A tyrosine flanked by leucines and a methionine marks one end of a long helical surface on the cellobiose-specific IIA component of a bacterial phosphotransferase system (PTS). That surface is the target here, and the binder is an 87-residue miniprotein that lays two helices along it.

Target sequence: MNSEKLQQIAFELILSSGDARTLVHEAFKKMREDQFNEADEKINAANDSIVQAHKAQTGLLQSYANGDKIEMEILMVHAQDHLMTTITLKEVAAELLLMYQKNFELVK

Starting binder: NLKEELKELFAEMNRLLDKMKEVFKKFVARRGKIFKQMEENPKDKEKQKELEEEYLKAMKDFLGGFESVLKAILETMKKIREVWKKM

Folding the sequences together gives this model.
């Protein structure tokens, strides 16, 4: 895989992860506003963007497993870390949604 | 009382979620400046190397901030669950 293709895949990862991250932060805002159905919808939309980014990441891993030499560029390191931190944040958001819902019921 | 304790813990959670948003926002802004300079200086190999080193530092700072805030979020979740056990 050449440098141009790595950059294209890295951009795809960054954009999809960025979309997901924006949706996760919108979900946190909705949780704070007690709009739990909307928060869930944002988390689901974020998951869809993460699936798109994950497909690009899997393509890189398959290329490596097939013996292709993949040059580790700074952009690709960023893309992997950005995706993994976004996935972690989305999983935390899913758990926080449940906690915010329970709190709303207990204190109303 | 336990309900007031929960209220304080969720207020802390809201603060931590804002801080996490700021950690990402700061990194995205630094990344944007670095990428713009890389795009504007495509054939300057010395500048490209300098920007790559700056990017690695930005990445280290981001991951440190992410980890720090995430740990605080998880600890706050633990405290909320402990209060719930008393209710």
């Amino acid at each position: 895989m050449n440098s141009e293709k790595l950059q294209q895949i890295a951009f795809e990862l960054i954009l999809s992860s960025g979309d997901a991250r924006t949706l996760v932060h919108e979900a946190f805002k909705k949780m704070r506003e007690d709009q739990f159905n909307e928060a869930d919808e944002k988390i689901n939309a974020a998951n869809d963007s993460i699936v798109q980014a994950h497909k690009a990441q899997t393509g890189l891993l398959q290329s490596y497993a097939n013996g292709d030499k993949i040059e580790m560029e700074i952009l690709m390191v960023h893309a992997q870390d950005h995706l993994m931190t976004t996935i972690t944040l989305k999983e935390v958001a899913a758990e926080l949604l449940l906690m915010y819902q329970k709190n709303f019921e207990l204190v109303k | 009382n336990l309900k007031e304790e929960l209220k304080e813990l969720f207020a802390e959670m809201n603060r931590l979620l804002d801080k996490m948003k700021e950690v990402f926002k700061k990194f995205v802004a630094r990344r944007g400046k670095i990428f713009k300079q890389m795009e504007e200086n495509p054939k300057d190999k010395e500048k490209q190397k300098e920007l790559e080193e700056e990017y690695l530092k930005a990445m280290k700072d981001f991951l440190g901030g992410f980890e720090s805030v995430l740990k605080a979020i998880l600890e706050t979740m633990k405290k909320i669950r402990e209060v719930w056990k008393k209710m």

All the structures and binding effects described here are predicted by computation, and none has been measured. Each step makes one or more substitutions in the binder, starting from the best design so far, and is judged against that design.

The first step is W84I, on the binder's second helix, where the tryptophan rests against target M99, K102 and L106. Predicted binding is about the same, so W84 stays. Isoleucine still reaches K102 and L106, and binder R81 and M87 settle against target M99 and L106 respectively, which may make up for the missing ring.

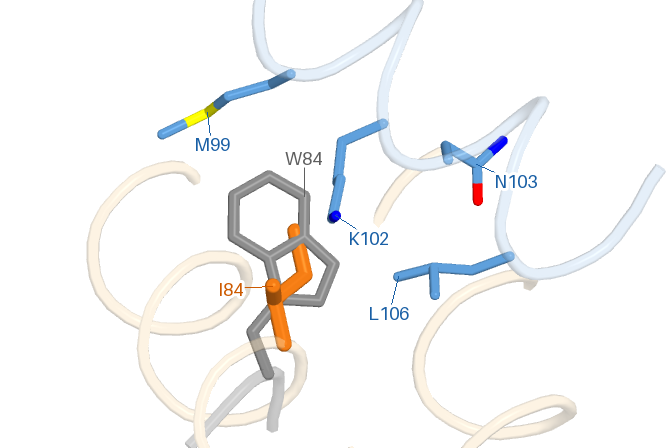
W84I, with the old side chain in gray, the new one in orange, and target M99, K102, N103 and L106 in blue. Dashes in these pictures mark polar contacts in a single prediction; only those that persist from model to model count as bonds in the text.

On the first helix, K21N replaces a lysine that leans on target H25. The modelled interaction hardly changes, and the lysine is retained. Asparagine touches the same histidine, suggesting that this contact needs neither length nor positive charge.

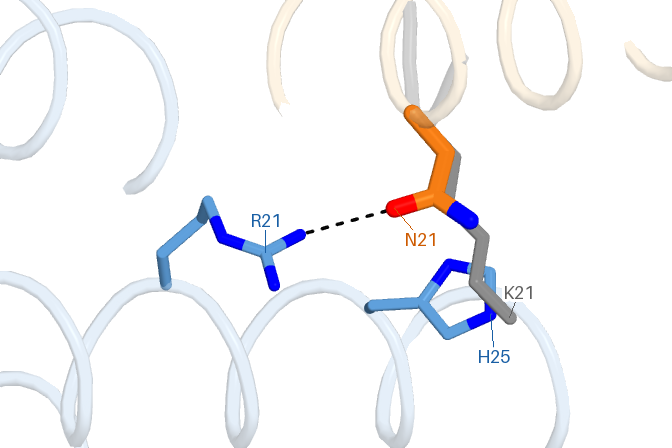
K21N beside target R21 and H25.

F66Q+M77W alters two residues of the second helix: F66 covers target T85 and T88, while M77 meets target E95, L96 and M99. The pair is predicted to weaken binding greatly and is dropped. The model cannot place this binder reliably, so there are no new contacts to inspect. Lost nonpolar surface at 66 or crowding at 77 could be responsible.

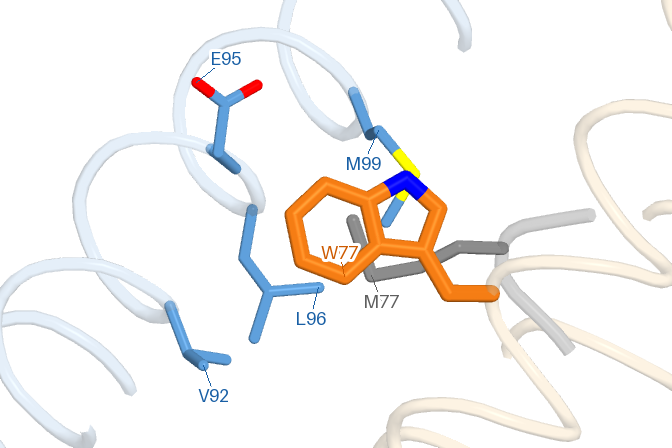
M77W with target V92, E95, L96 and M99.

In N14F+L63F, the asparagine being replaced hydrogen-bonds to target Y100 and has a backbone hydrogen bond with target R32, while the leucine touches target D81. This variant is far less likely to bind, by the model, and is set aside. Binder F14 lies against R32 and Y100 without those bonds, and binder F63 shifts to target T85. Losing the hydrogen bonds is a plausible cause, though either substitution could contribute.

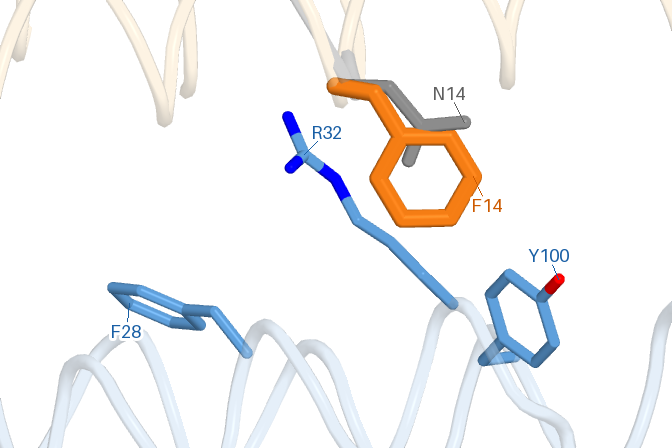
N14F among target F28, R32 and Y100.

F10Q+W84I changes the phenylalanine that sits against target M99, Y100 and N103, along with the tryptophan on target M99, K102 and L106. The modelled interaction gets much weaker, and neither substitution is kept. No dependable bound arrangement emerges. Since W84I alone is tolerated, suspicion falls on F10Q, or on removing both rings from around M99 at once.

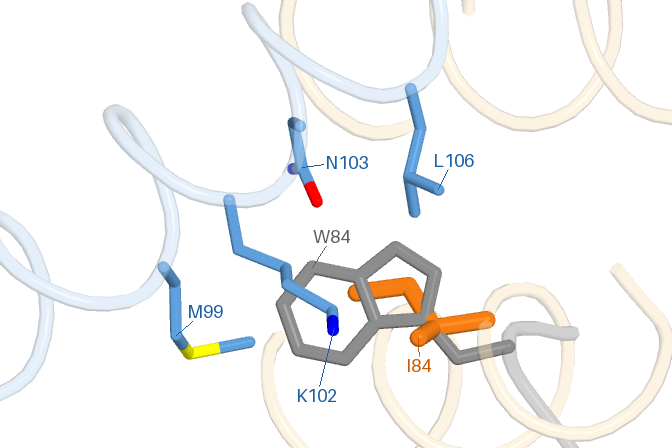
W84I facing target M99, K102, N103 and L106.

M13I+R81F replaces a methionine lying on target L96 and Y100 and an arginine that only grazes target M99. The combination is expected to hurt badly and is discarded. Binder I13 keeps the methionine's partners and binder F81 rests on M99, so the contacts do not explain the decline.

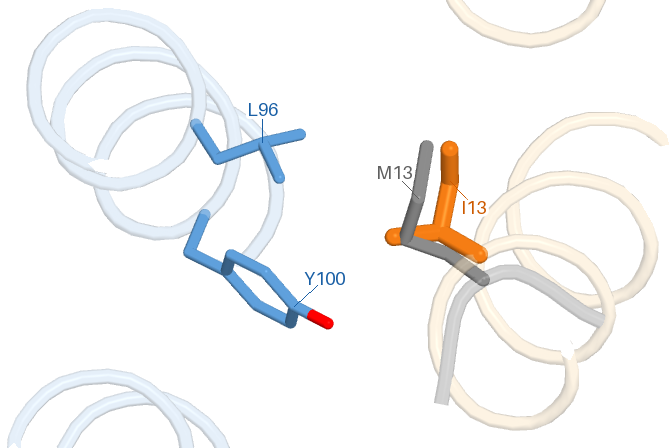
M13I next to target L96 and Y100.

L56I moves the branch point of a side chain that touches target I74. Predicted binding stays roughly level, and L56 remains. The new side chain meets the same partner, so the two similar nonpolar shapes seem interchangeable here.

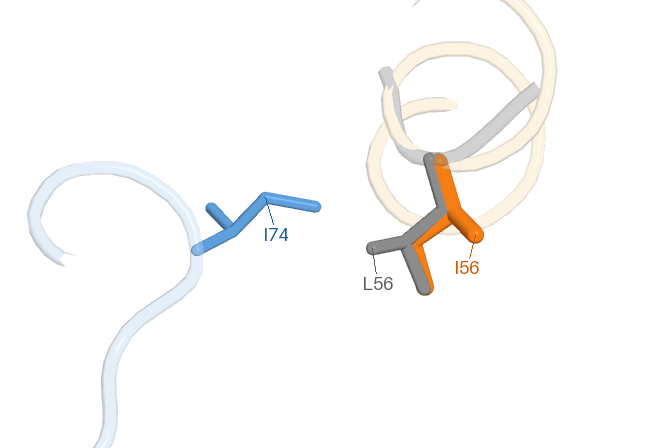
L56I against target I74.

M13F puts a ring in place of the methionine beside target L96 and Y100. It is predicted to weaken binding and is not adopted. Phenylalanine keeps both partners and adds target M99, a reminder that more contact need not mean a better fit. Flexible methionine may suit this space better than a stiffer side chain, which would also agree with the M13I+R81F result.

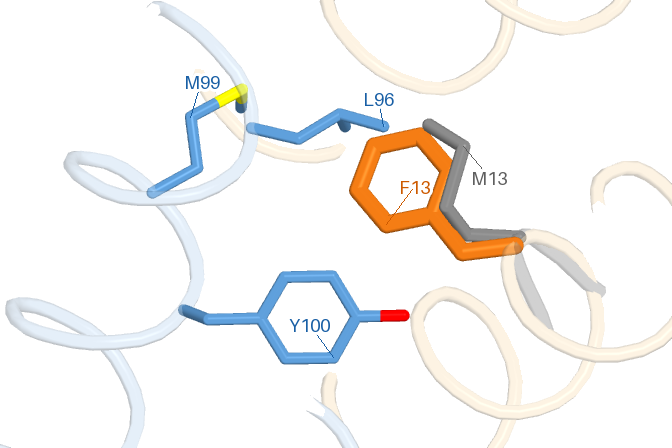
M13F with target L96, M99 and Y100.

F10H exchanges the ring on target M99, Y100 and N103 for a smaller, polar one. The modelled interaction gets weaker, so F10 stays. Histidine hydrogen-bonds to N103 but loses M99. Taken with the variant carrying F10Q, this suggests that nonpolar cover of M99 is worth more than a polar contact nearby.

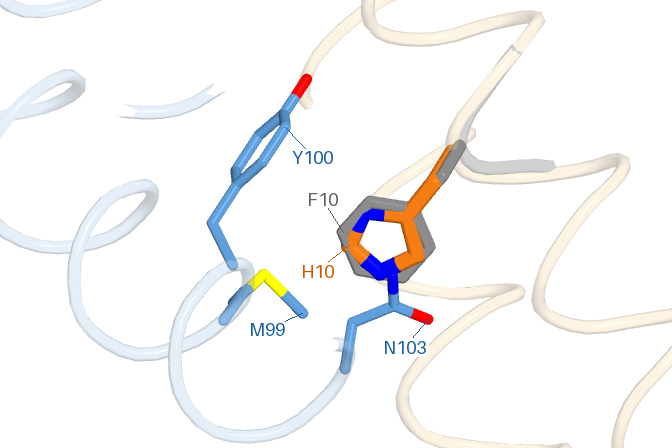
F10H beside target M99, Y100 and N103.

N14R lengthens and charges the residue that hydrogen-bonds with target R32 and Y100. The design is less likely to bind, by the model, and N14 is kept. The new arginine brings its positive charge close to R32, the asparagine's hydrogen bonds vanish, and binder D18 loses its salt bridge to R32. Repulsion probably adds to the cost of the lost hydrogen bonds, which F14 also fails to make.

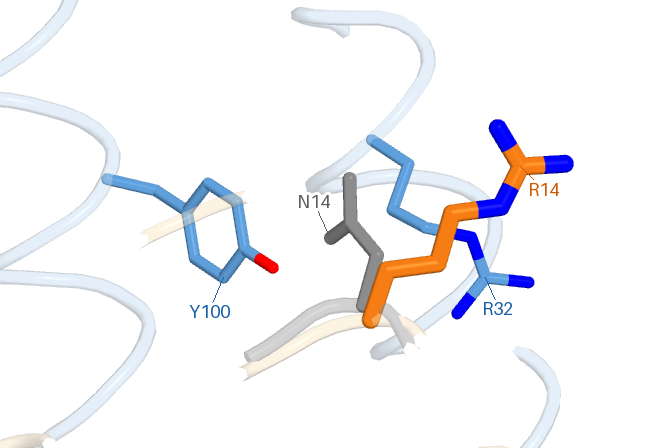
N14R near target R32 and Y100.

R31L+M77W replaces an arginine that hydrogen-bonds to target H78 while lying near the like charge of target R21, together with the methionine on target E95, L96 and M99. Predicted binding weakens sharply, and the pair is dropped. The binder's placement is too uncertain to read contacts from. Both variants containing M77W behave this way, hinting that tryptophan is too bulky there, although it is never tested alone.

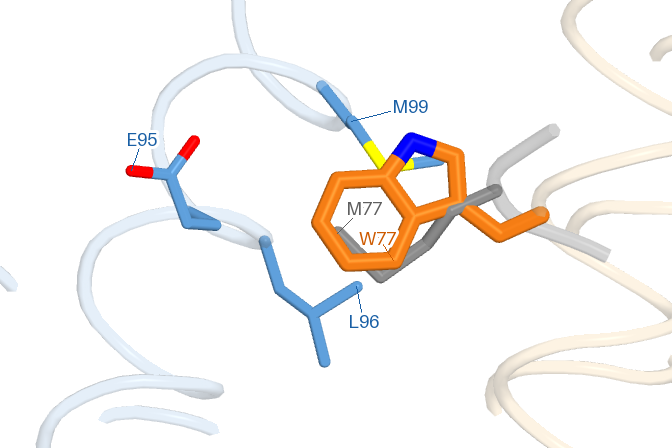
M77W alongside target E95, L96 and M99.

F24E puts an acid on the first helix, where a phenylalanine lies against target R21 and L89. It is predicted to strengthen binding, and this becomes the best design so far. Glutamate gives up L89 but forms a salt bridge with R21 and a hydrogen bond to target H25. A carboxylate apparently complements this basic, polar patch better than a ring does.

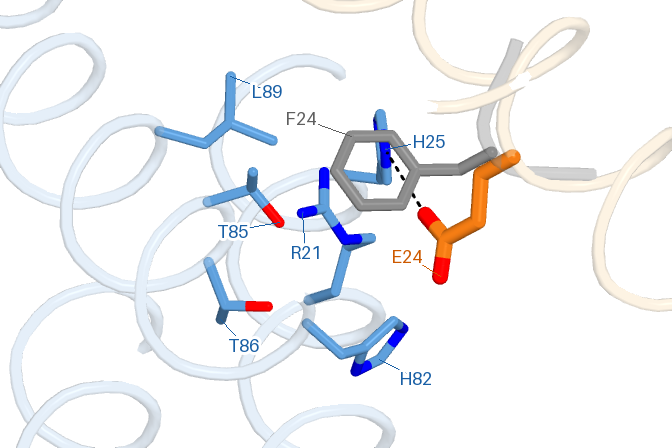
F24E with target R21, H25, L89 and their neighbours.

With E24 in place, R31Q+F66R changes an arginine that now just brushes target I14 and the phenylalanine over target T85 and T88. The pair is expected to hurt and is left behind. Binder Q31 hydrogen-bonds to target H78, and binder R66 forms a salt bridge with target D81 and a hydrogen bond to T85. These gains may not repay the lost contact with T88, or that between binder M20 and target L89. Neither substitution can be singled out.

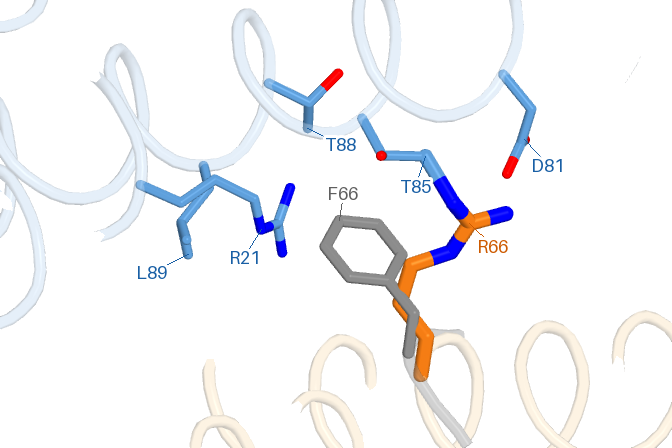
F66R among target R21, D81, T85, T88 and L89.

V28D+R31V replaces a valine with no lasting target contact and the same arginine at the edge of target I14. The modelled interaction gets stronger, and both substitutions are carried forward. Binder D28 takes over the salt bridge to target R21 from E24, while binder V31 and F35 settle onto target H78. Binder Y55 gains a hydrogen bond to target D81, though binder N14 loses its backbone bond with target R32. Better charge matching near R21 and a closer fit around H78 may both contribute.

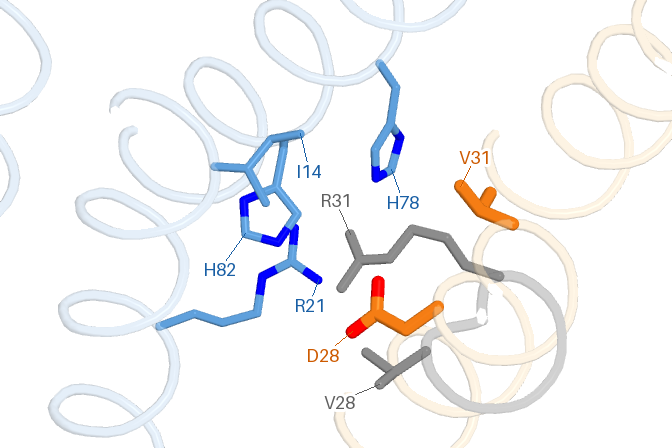
V28D+R31V with target I14, R21, H78 and H82.

M59R, on the second helix, changes a methionine that rests against target D81. The variant is more likely to bind, by the model, and becomes the best design so far. Arginine forms a salt bridge with D81 and lies along target V77, while binder Y55 gives up its hydrogen bond to D81. The likely advantage is a side chain that is still long and flexible but now answers the aspartate's charge.

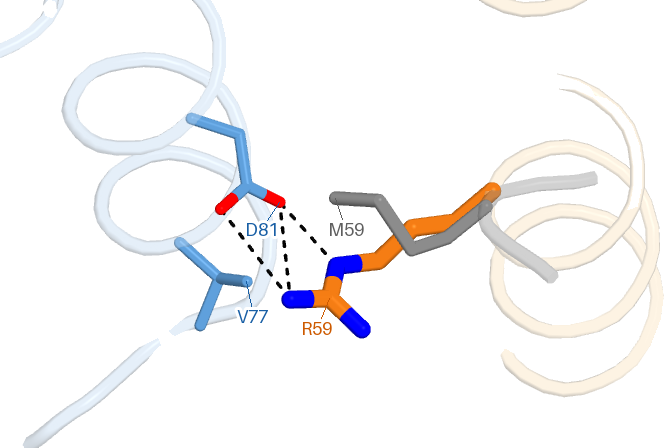
M59R beside target V77 and D81.

F27H swaps the phenylalanine against target H78 for a polar ring. Predicted binding is essentially unchanged, so F27 stays. The new histidine only skims H78, but binder Y55 hydrogen-bonds to that residue's backbone and binder M20 regains target L89, perhaps balancing the loss.

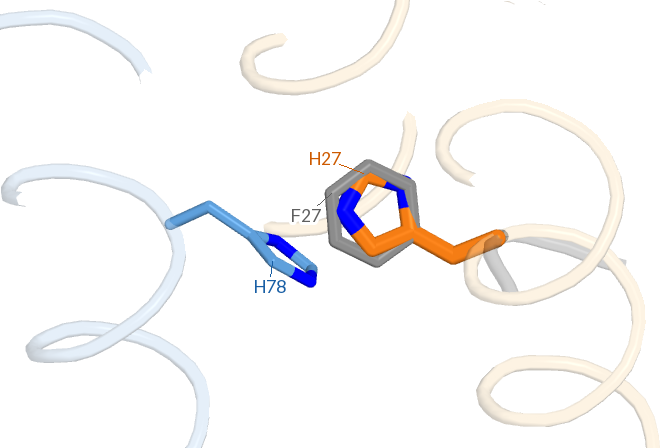
F27H next to target H78.

The best design overall carries F24E+V28D+R31V+M59R. It is predicted to bind far better than the start, and its interface is modelled with confidence.

Final binder: NLKEELKELFAEMNRLLDKMKEVEKKFDARVGKIFKQMEENPKDKEKQKELEEEYLKARKDFLGGFESVLKAILETMKKIREVWKKM

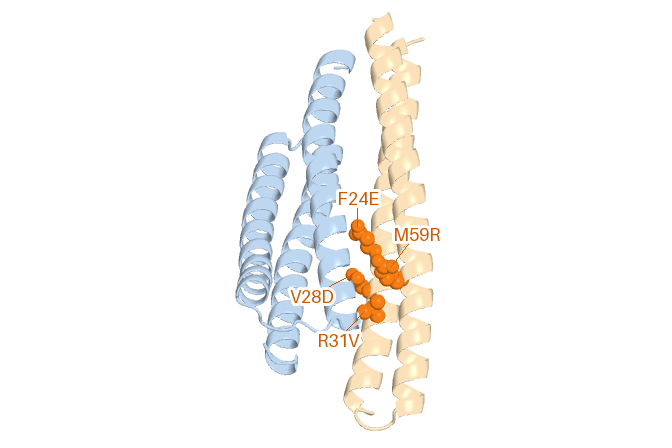
The final complex, with the target in pale blue, the binder in pale orange, and side chains that differ from the start as orange spheres.

The predictions favor a binder that meets this target's charges with opposite ones: acids at binder positions 24 and 28 around target R21 and H25, arginine at 59 for target D81, and a small nonpolar residue at 31 against target H78, tested only together with D28. The final model also pairs binder D18 with target R32 and binder R81 with target E95. Around target L96, M99 and Y100, the predictions favor phenylalanine at binder position 10, methionine at 13 and a hydrogen-bonding asparagine at 14. Paired substitutions suggest, less directly, keeping binder F66 over the target's threonines and methionine at 77.

Binder positions 21, 27, 56 and 84 tolerate the single substitutions tried. The changes to avoid, by the model, are a polar residue at 10, positive charge beside target R32, and a bulky ring at 13 and probably at 14 and 77.